# Minibinder variants against OXCT B

The target is bacterial succinyl-CoA:3-ketoacid-coenzyme A transferase subunit B (OXCT B).

Target sequence: MTGTLPTAEVTGRTREGIAQRLAQDLKDGYVVNLGVGIPLFVPLFIPADTEVVLHAENGVLGLGPAPEGDGDPDLTDAGKQSITLMPGAAITDSAMSFAMIRGGHLDVTVLGALQVSAAGDLANWYVPGKSPAVGGAMDLVAGTPQVWVTMEHVDRQGRPKVLPECTMPLTGRACVTRIYTDLAVFHVVDGTLRLVECAPGVTPDQVRERTAAPYTEDLHP

Starting minibinder sequence: SEHPLMQAREILQILEDLIKEDGGTDVEVVERFERDSHGNPIVIYYFKFTDKKGEVHRIPMIFNL

Computed backbone of the complex, before any changes:
Amino acid sequence: MTGTLPTAEVTGRTREGIAQRLAQDLKDGYVVNLGVGIPLFVPLFIPADTEVVLHAENGVLGLGPAPEGDGDPDLTDAGKQSITLMPGAAITDSAMSFAMIRGGHLDVTVLGALQVSAAGDLANWYVPGKSPAVGGAMDLVAGTPQVWVTMEHVDRQGRPKVLPECTMPLTGRACVTRIYTDLAVFHVVDGTLRLVECAPGVTPDQVRERTAAPYTEDLHP
Amino acid sequence: SEHPLMQAREILQILEDLIKEDGGTDVEVVERFERDSHGNPIVIYYFKFTDKKGEVHRIPMIFNL
Repeated sequence: MTGTLPTAEVTGRTREGIAQRLAQDLKDGYVVNLGVGIPLFVPLFIPADTEVVLHAENGVLGLGPAPEGDGDPDLTDAGKQSITLMPGAAITDSAMSFAMIRGGHLDVTVLGALQVSAAGDLANWYVPGKSPAVGGAMDLVAGTPQVWVTMEHVDRQGRPKVLPECTMPLTGRACVTRIYTDLAVFHVVDGTLRLVECAPGVTPDQVRERTAAPYTEDLHP
Repeated sequence: SEHPLMQAREILQILEDLIKEDGGTDVEVVERFERDSHGNPIVIYYFKFTDKKGEVHRIPMIFNL
């Protein structure tokens, strides 16, 4: 028994790579709600031939209040550029029609997390009772969409974030259906956690050593 | 409200920065104010960019106001 040896270094996906892996599972016609953090990389990696609609509700993105002093022209040259908005007439009728038809429905909500449990409980940094952060996230997940989590597999201290039970306040109960980490992809099916994929260069044993939640392996050659 | 629009535009700026950091180019955004099927105000951004592989992406983004 190797009680206190340092955890061996494991090279998994980058944060961008986690989002890239998730983006490959998006299907044509999906309406995808995005939280802040790793989920904001997802648009970069949606295949160009996959038509999706991105959605965000006030509060889901977790952004703070706008900076004081609207339109400060001294925004740093290196750090901030104002995005130039083009007239709406540049949107084709077909693109506009697609967005209006699909935008009234959510298929997937992609969120960052501090912890996820084997049963699909979610704990993250959203404030309870705010739509759609905690209260809204709970309403949103109870209503329809699949909830897919992106996160690093372990915290800064190397502690597992995929747990038998969350120890932090819940954002949602039994709502998560997929977990994408730098080491692995899990599905939550009928309240049970299944390892469906290891990241390139990552072994099932390495995932097991860094995961506290019970799970079954459902890997395909 | 000004807060939702400012939040939306901040997200668009973050996305543009992420695209450029990843090697993407030619970011264009079109803004259009609409209402959803329940009459609630929304803004639609039609987000266009060229990724590092040279492929063009066109993604509508909906923000509730």

All structures and binding outcomes here are predicted by computer rather than measured.

## Strand 3 and the neighbouring sheet

Trial 1. In strand 3, binder I62 lies against target V53 and H55 and forms backbone hydrogen bonds with target L54 and A56. What does I62->L do?

Result: The variant ranks worse, so the starting sequence remains the working design. No reliable binding arrangement emerges. Isoleucine branches close to the backbone and favors strands, which may help hold this pairing in place.

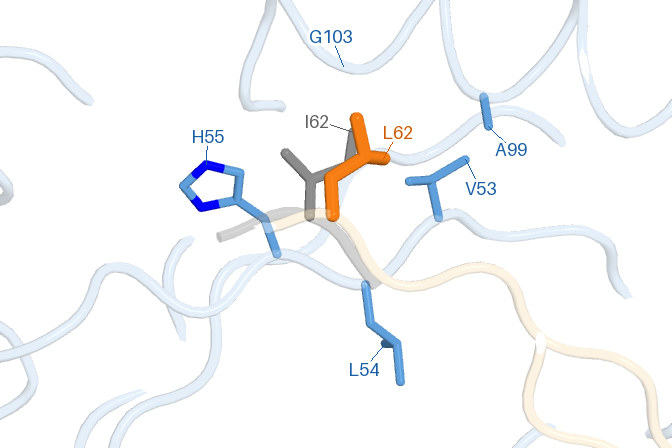
I62->L near target V53, L54 and H55, with the old side chain gray, the new one orange and target residues blue. Throughout, dashed lines are the polar contacts of just the one model drawn; a bond that most other predictions lack is treated as absent in the text.

Trial 2. Next along the strand, binder F63 touches target A56 and L61. How does F63->L fare?

Result: The mutation is predicted to be neutral and is not kept. Leucine retains target A56 but loses L61. Elsewhere, binder L15 and I62 gain packing, while binder Q7 loses its hydrogen bond to the target L63 backbone. The gains and losses may cancel.

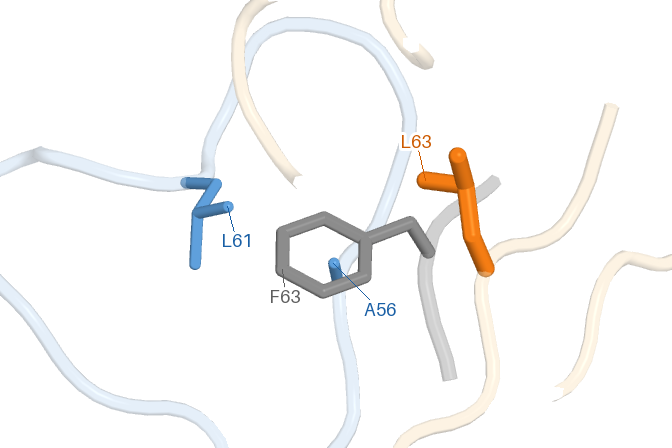
F63->L beside target A56 and L61.

Trial 3. Binder I59, also in strand 3, rests on target L54. What follows from I59->Y?

Result: Predicted affinity is about the same, and I59 stays. Tyrosine reaches target P43, I46, V52 and L54 and hydrogen-bonds to the P43 backbone, though binder Q7 again loses its hydrogen bond. There appears to be room for a ring, but extra contacts need not improve a design.

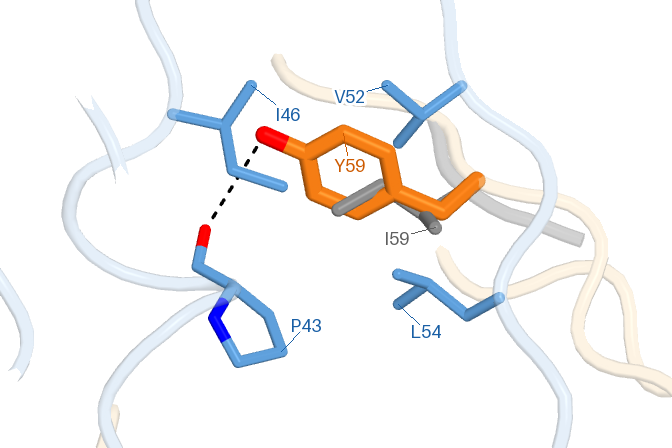
I59->Y among target P43, I46, V52 and L54.

Trial 4. Binder H57 in strand 3 meets a target loop, touching A48 and hydrogen-bonding to the I46 backbone. What is the effect of H57->V?

Result: Predicted affinity falls, and H57 is retained. The binder cannot be placed with confidence. Valine is shorter and has no polar side-chain atoms, so it may engage this loop poorly.

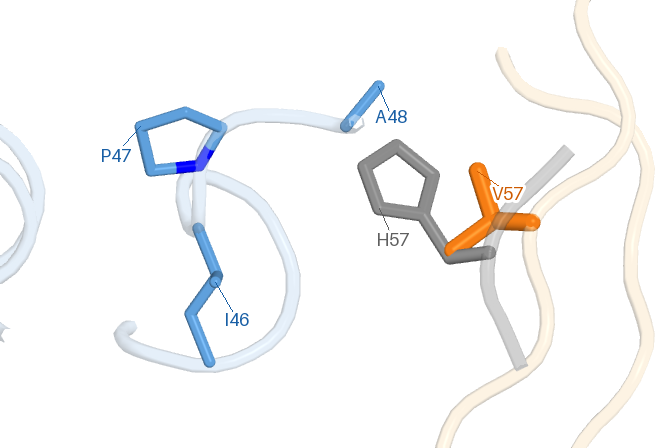
H57->V next to target I46, P47 and A48.

Trial 5. In strand 2, binder I44 contacts A99 in a target helix. How does I44->K compare?

Result: Lysine is predicted to be deleterious and is dropped. Its contacts are uncertain, but a charge is plausibly costly where a nonpolar side chain meets a nonpolar surface.

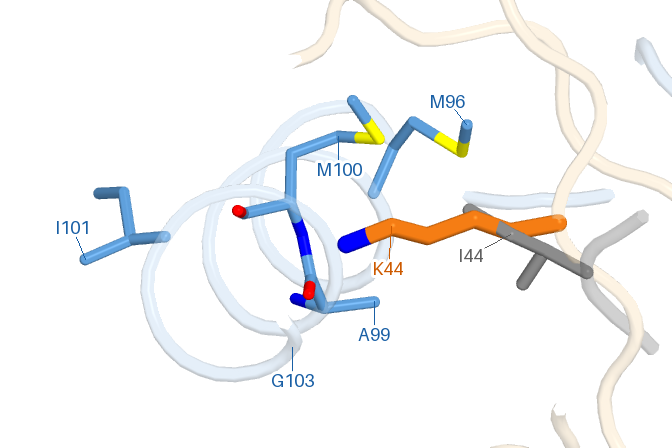
I44->K laid onto the earlier design's pose, near target M96, A99 and M100.

## Helix 1 and strands 1 and 2

Trial 6. Binder L12 in helix 1 only grazes target I83. What happens with L12->Y?

Result: This variant ranks worse and is set aside, with no dependable model of its complex. The larger ring may crowd the target loop around I83.

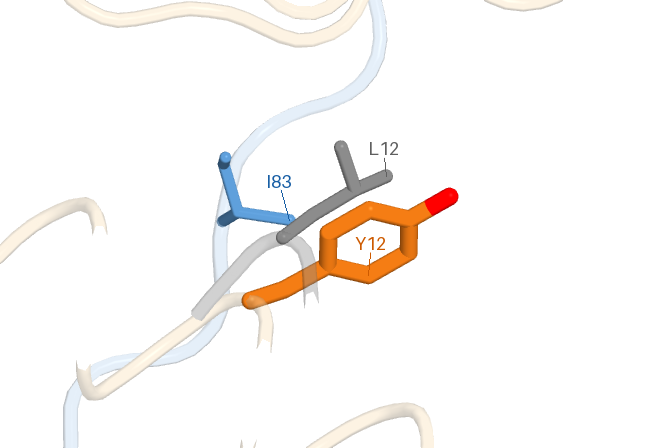
L12->Y overlaid on the earlier design's pose, beside target I83.

Trial 7. In strand 2, binder F49 makes only glancing contact with target P43 and L44. What does F49->W do?

Result: Predicted affinity rises, and W49 enters the working design. Tryptophan settles against target P43, perhaps because its broader ring spans a gap to the proline. Binder I14 and I62 gain contacts while binder Q7, E16 and E55 lose some, so wider adjustments may also contribute.

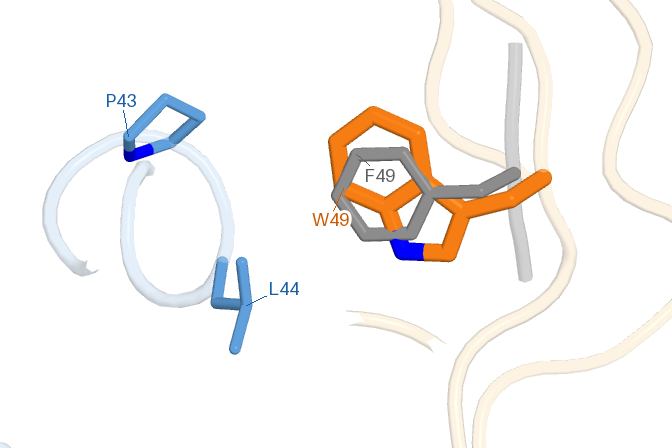
F49->W alongside target P43 and L44.

Trial 8. Binder I19 in helix 1 leans on target L44. How does I19->V fare?

Result: The mutation is predicted to be deleterious, so I19 stays. Valine still touches target L44, but binder D22, E28 and Y46 lose contact with target L44, M86 and A95, respectively. Removing a single carbon may loosen the packing well beyond this site.

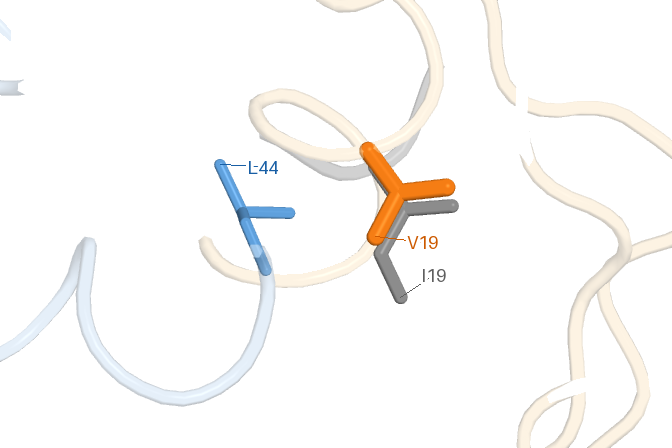
I19->V beside target L44.

Trial 9. In strand 1, binder E34 lies against target M96. What follows from E34->V?

Result: Predicted affinity falls sharply, and the mutation is discarded. The binding geometry is unresolved. Although valine might seem a good partner for methionine, this site may depend on glutamate's reach or its polar tip.

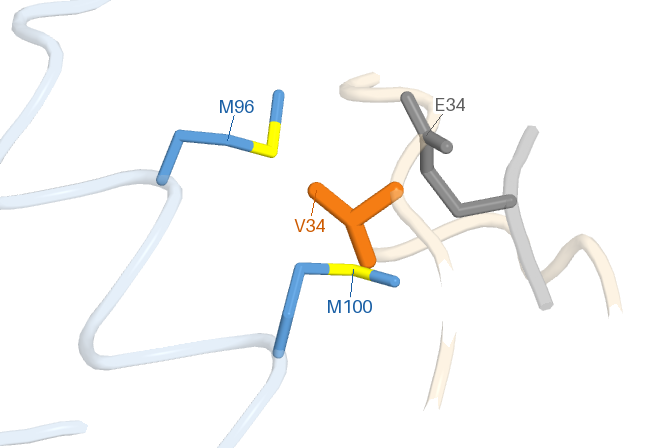
E34->V superimposed on the earlier design's pose, near target M96 and M100.

Trial 10. In the working design, binder L12 in helix 1 now sits against target I83. What is the effect of L12->A?

Result: The variant ranks better and becomes the working design. Alanine makes no consistent target contact, and binder V29, E31 and R32 lose some packing, so the contacts do not explain the gain. Together with the tyrosine trial, it suggests that less bulk here lets the helix sit more comfortably.

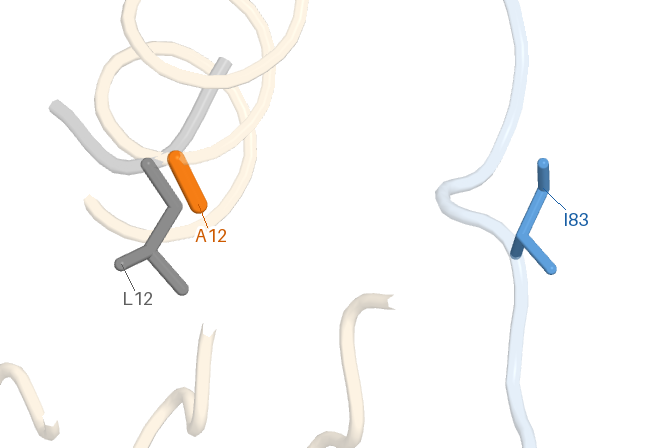
L12->A next to target I83.

## Strands 2 and 3

Trial 11. Binder P60 in strand 3 touches target V53 and shares a backbone hydrogen bond with target L54. How does P60->L compare?

Result: It ranks far worse, and P60 is retained. Leucine keeps the hydrogen bond but trades target V53 for I91 and A95 as the binder shifts. Proline's compact, rigid ring may set the local shape that fits the target strand.

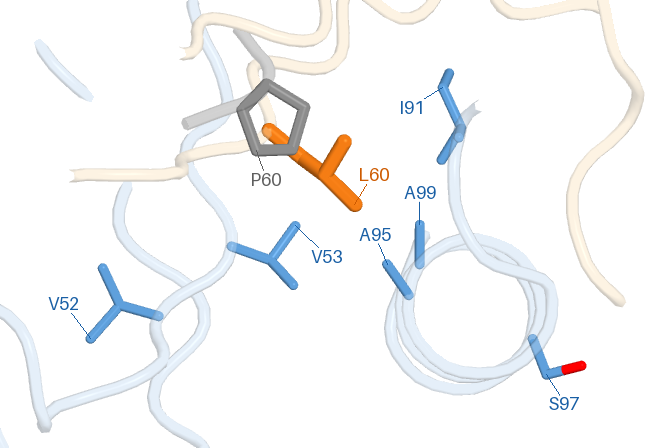
P60->L with target V53, I91, A95 and A99.

Trial 12. Binder I44 in strand 2 has no persistent target contact in the current working design. What does I44->T do?

Result: The mutation is predicted to be strongly deleterious and is not adopted. Threonine likewise makes no lasting contact, but the binder moves and its N64 loses a hydrogen bond to target E57. Since threonine keeps the branching, isoleucine's nonpolar bulk seems to matter, possibly by supporting the binder's own sheet.

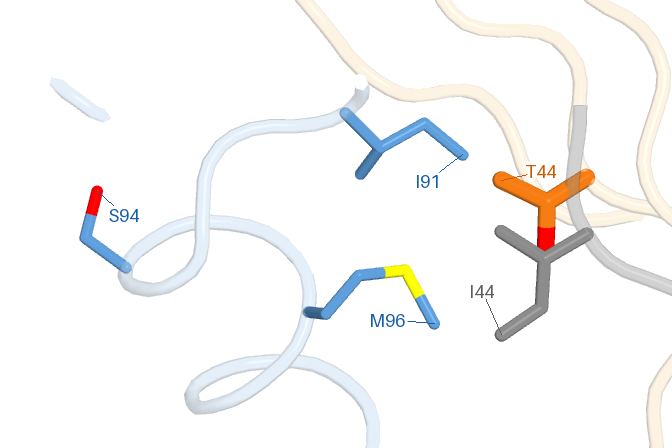
I44->T near target I91, S94 and M96.

Trial 13. Binder H57 in strand 3 now touches target A48 without its earlier hydrogen bond. What happens with H57->N?

Result: Predicted affinity falls steeply, so H57 stays. Asparagine only brushes target I46, and the binder changes position. Neither nonpolar valine nor polar asparagine replaces histidine, which suggests that the ring's size and shape count for more than hydrogen bonding alone.

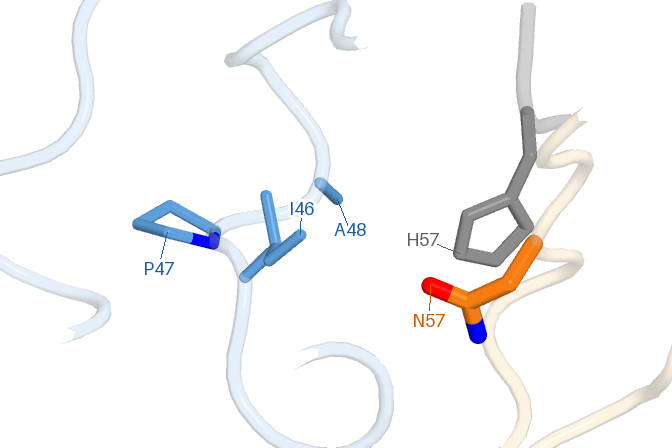
H57->N beside target I46, P47 and A48.

Trial 14. Binder I44 in strand 2 still lacks a steady partner on the target. How does I44->N fare?

Result: The variant ranks far worse, yields no trustworthy placement and is dropped. Lysine, threonine and asparagine differ in shape but are all more polar than isoleucine, pointing to a need for a hydrophobic side chain here.

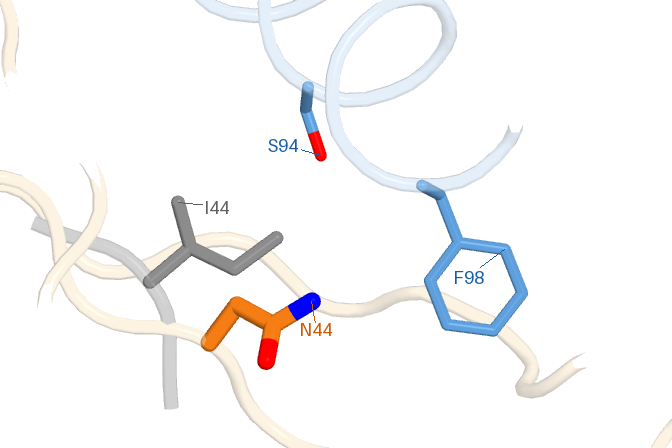
I44->N laid onto the earlier design's pose, near target S94 and F98.

## Helix 1 and the edges of the sheet

Trial 15. Binder D22 in helix 1 contacts target L44. What follows from D22->H?

Result: Histidine is predicted to be beneficial and joins the working design. It keeps target L44 and adds target E16 and F41, while binder I59 gains target I46. A ring probably suits the F41 and L44 surface better than a carboxylate does, and removing a negative charge near target E16 may also help.

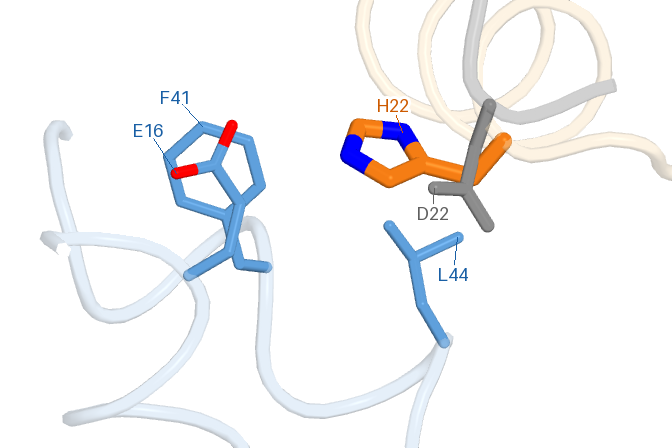
D22->H among target E16, F41 and L44.

Trial 16. Binder N64 in strand 3 hydrogen-bonds to target E57. What is the effect of N64->P?

Result: The change is predicted to be neutral, and N64 stays. The binder shifts, with proline resting against target H55 and E57. This packing may make up for the lost hydrogen bond, though other contacts change too.

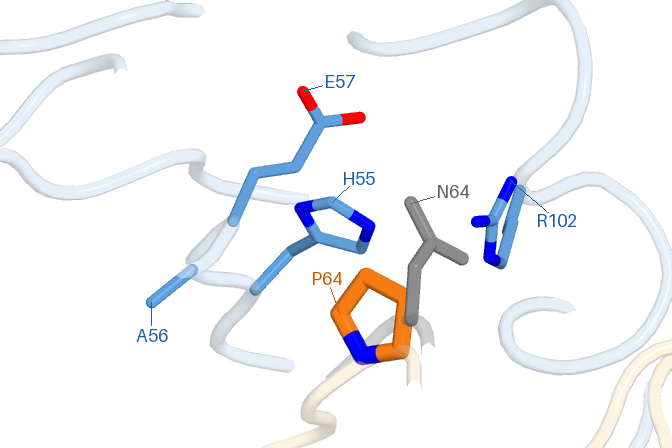
N64->P near target H55, A56 and E57.

Trial 17. In helix 1 of the working design, binder I11 touches target L61. What does I11->L do?

Result: Predicted affinity rises, and L11 is carried forward. Leucine contacts both L40 and L61 of the target. As the binder repositions, its Q7 hydrogen-bonds to the target G59 backbone, and its I44 and Y46 meet target M96 and A95, respectively. Leucine's branching may fit this nonpolar patch better, and it generally suits helices more than isoleucine does.

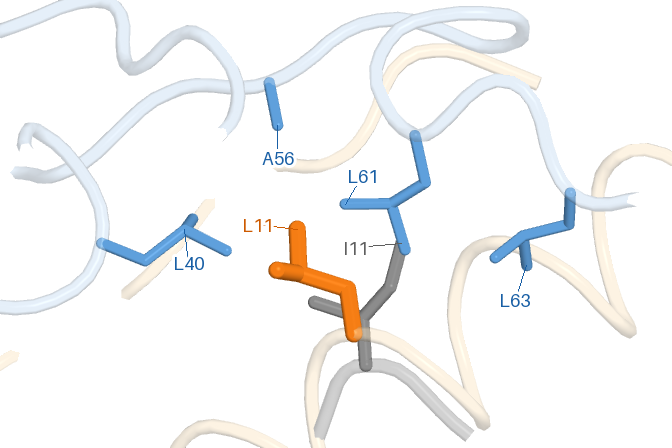
I11->L among target L40, A56, L61 and L63.

Trial 18. Binder R32 in strand 1 lies against target M96. How does R32->M compare?

Result: It ranks about the same, so R32 remains. Methionine also contacts target M96, as binder Y46 now does. The long nonpolar stretch common to both side chains may be all this contact needs.

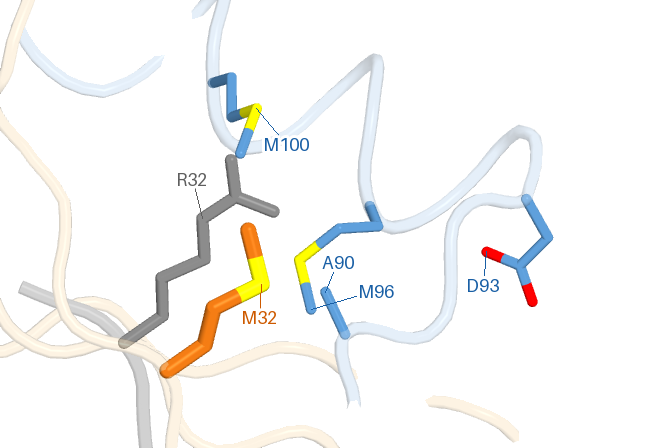
R32->M near target A90, D93, M96 and M100.

## The whole interface

The best design combines I11->L, L12->A, D22->H and F49->W, and ranks far better than the start, with a confidently predicted interface.

Its sequence: SEHPLMQARELAQILEDLIKEHGGTDVEVVERFERDSHGNPIVIYYFKWTDKKGEVHRIPMIFNL

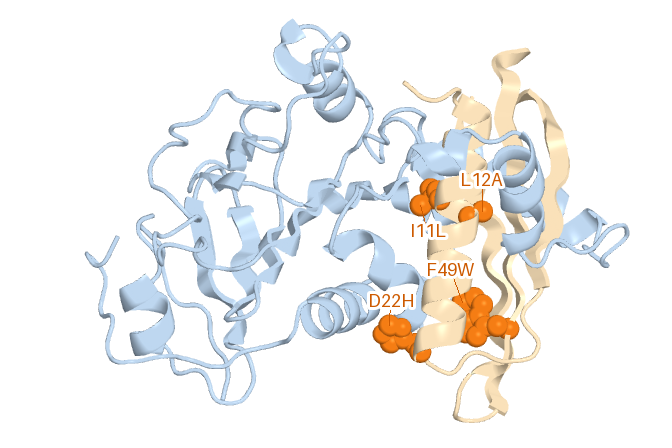
The final complex, with the target pale blue, the binder pale orange and side chains that differ from the start as orange spheres.

The predictions favor a binder that pairs a strand with the backbone of target L54 and A56. Along that binder strand they prefer isoleucine at 62, proline at 60 and histidine at 57, beside target A48. Binder positions 59, 63 and 64 each tolerate the one alternative tried.

They also favor a helix that covers target L40, F41, L44 and L61, using binder L11, L18, I19 and H22, with a small residue at 12. In the binder's sheet they prefer tryptophan at 49, although its target contact does not persist in the best design, along with hydrophobic isoleucine at 44 and glutamate at 34, near target M96 and M100. Either arginine or methionine serves at 32.

On the binder, the predictions argue against polar or charged residues at 44, a bulky ring at 12, leucine at 60 or 62, and the smaller side chains tried at 19, 34 and 57.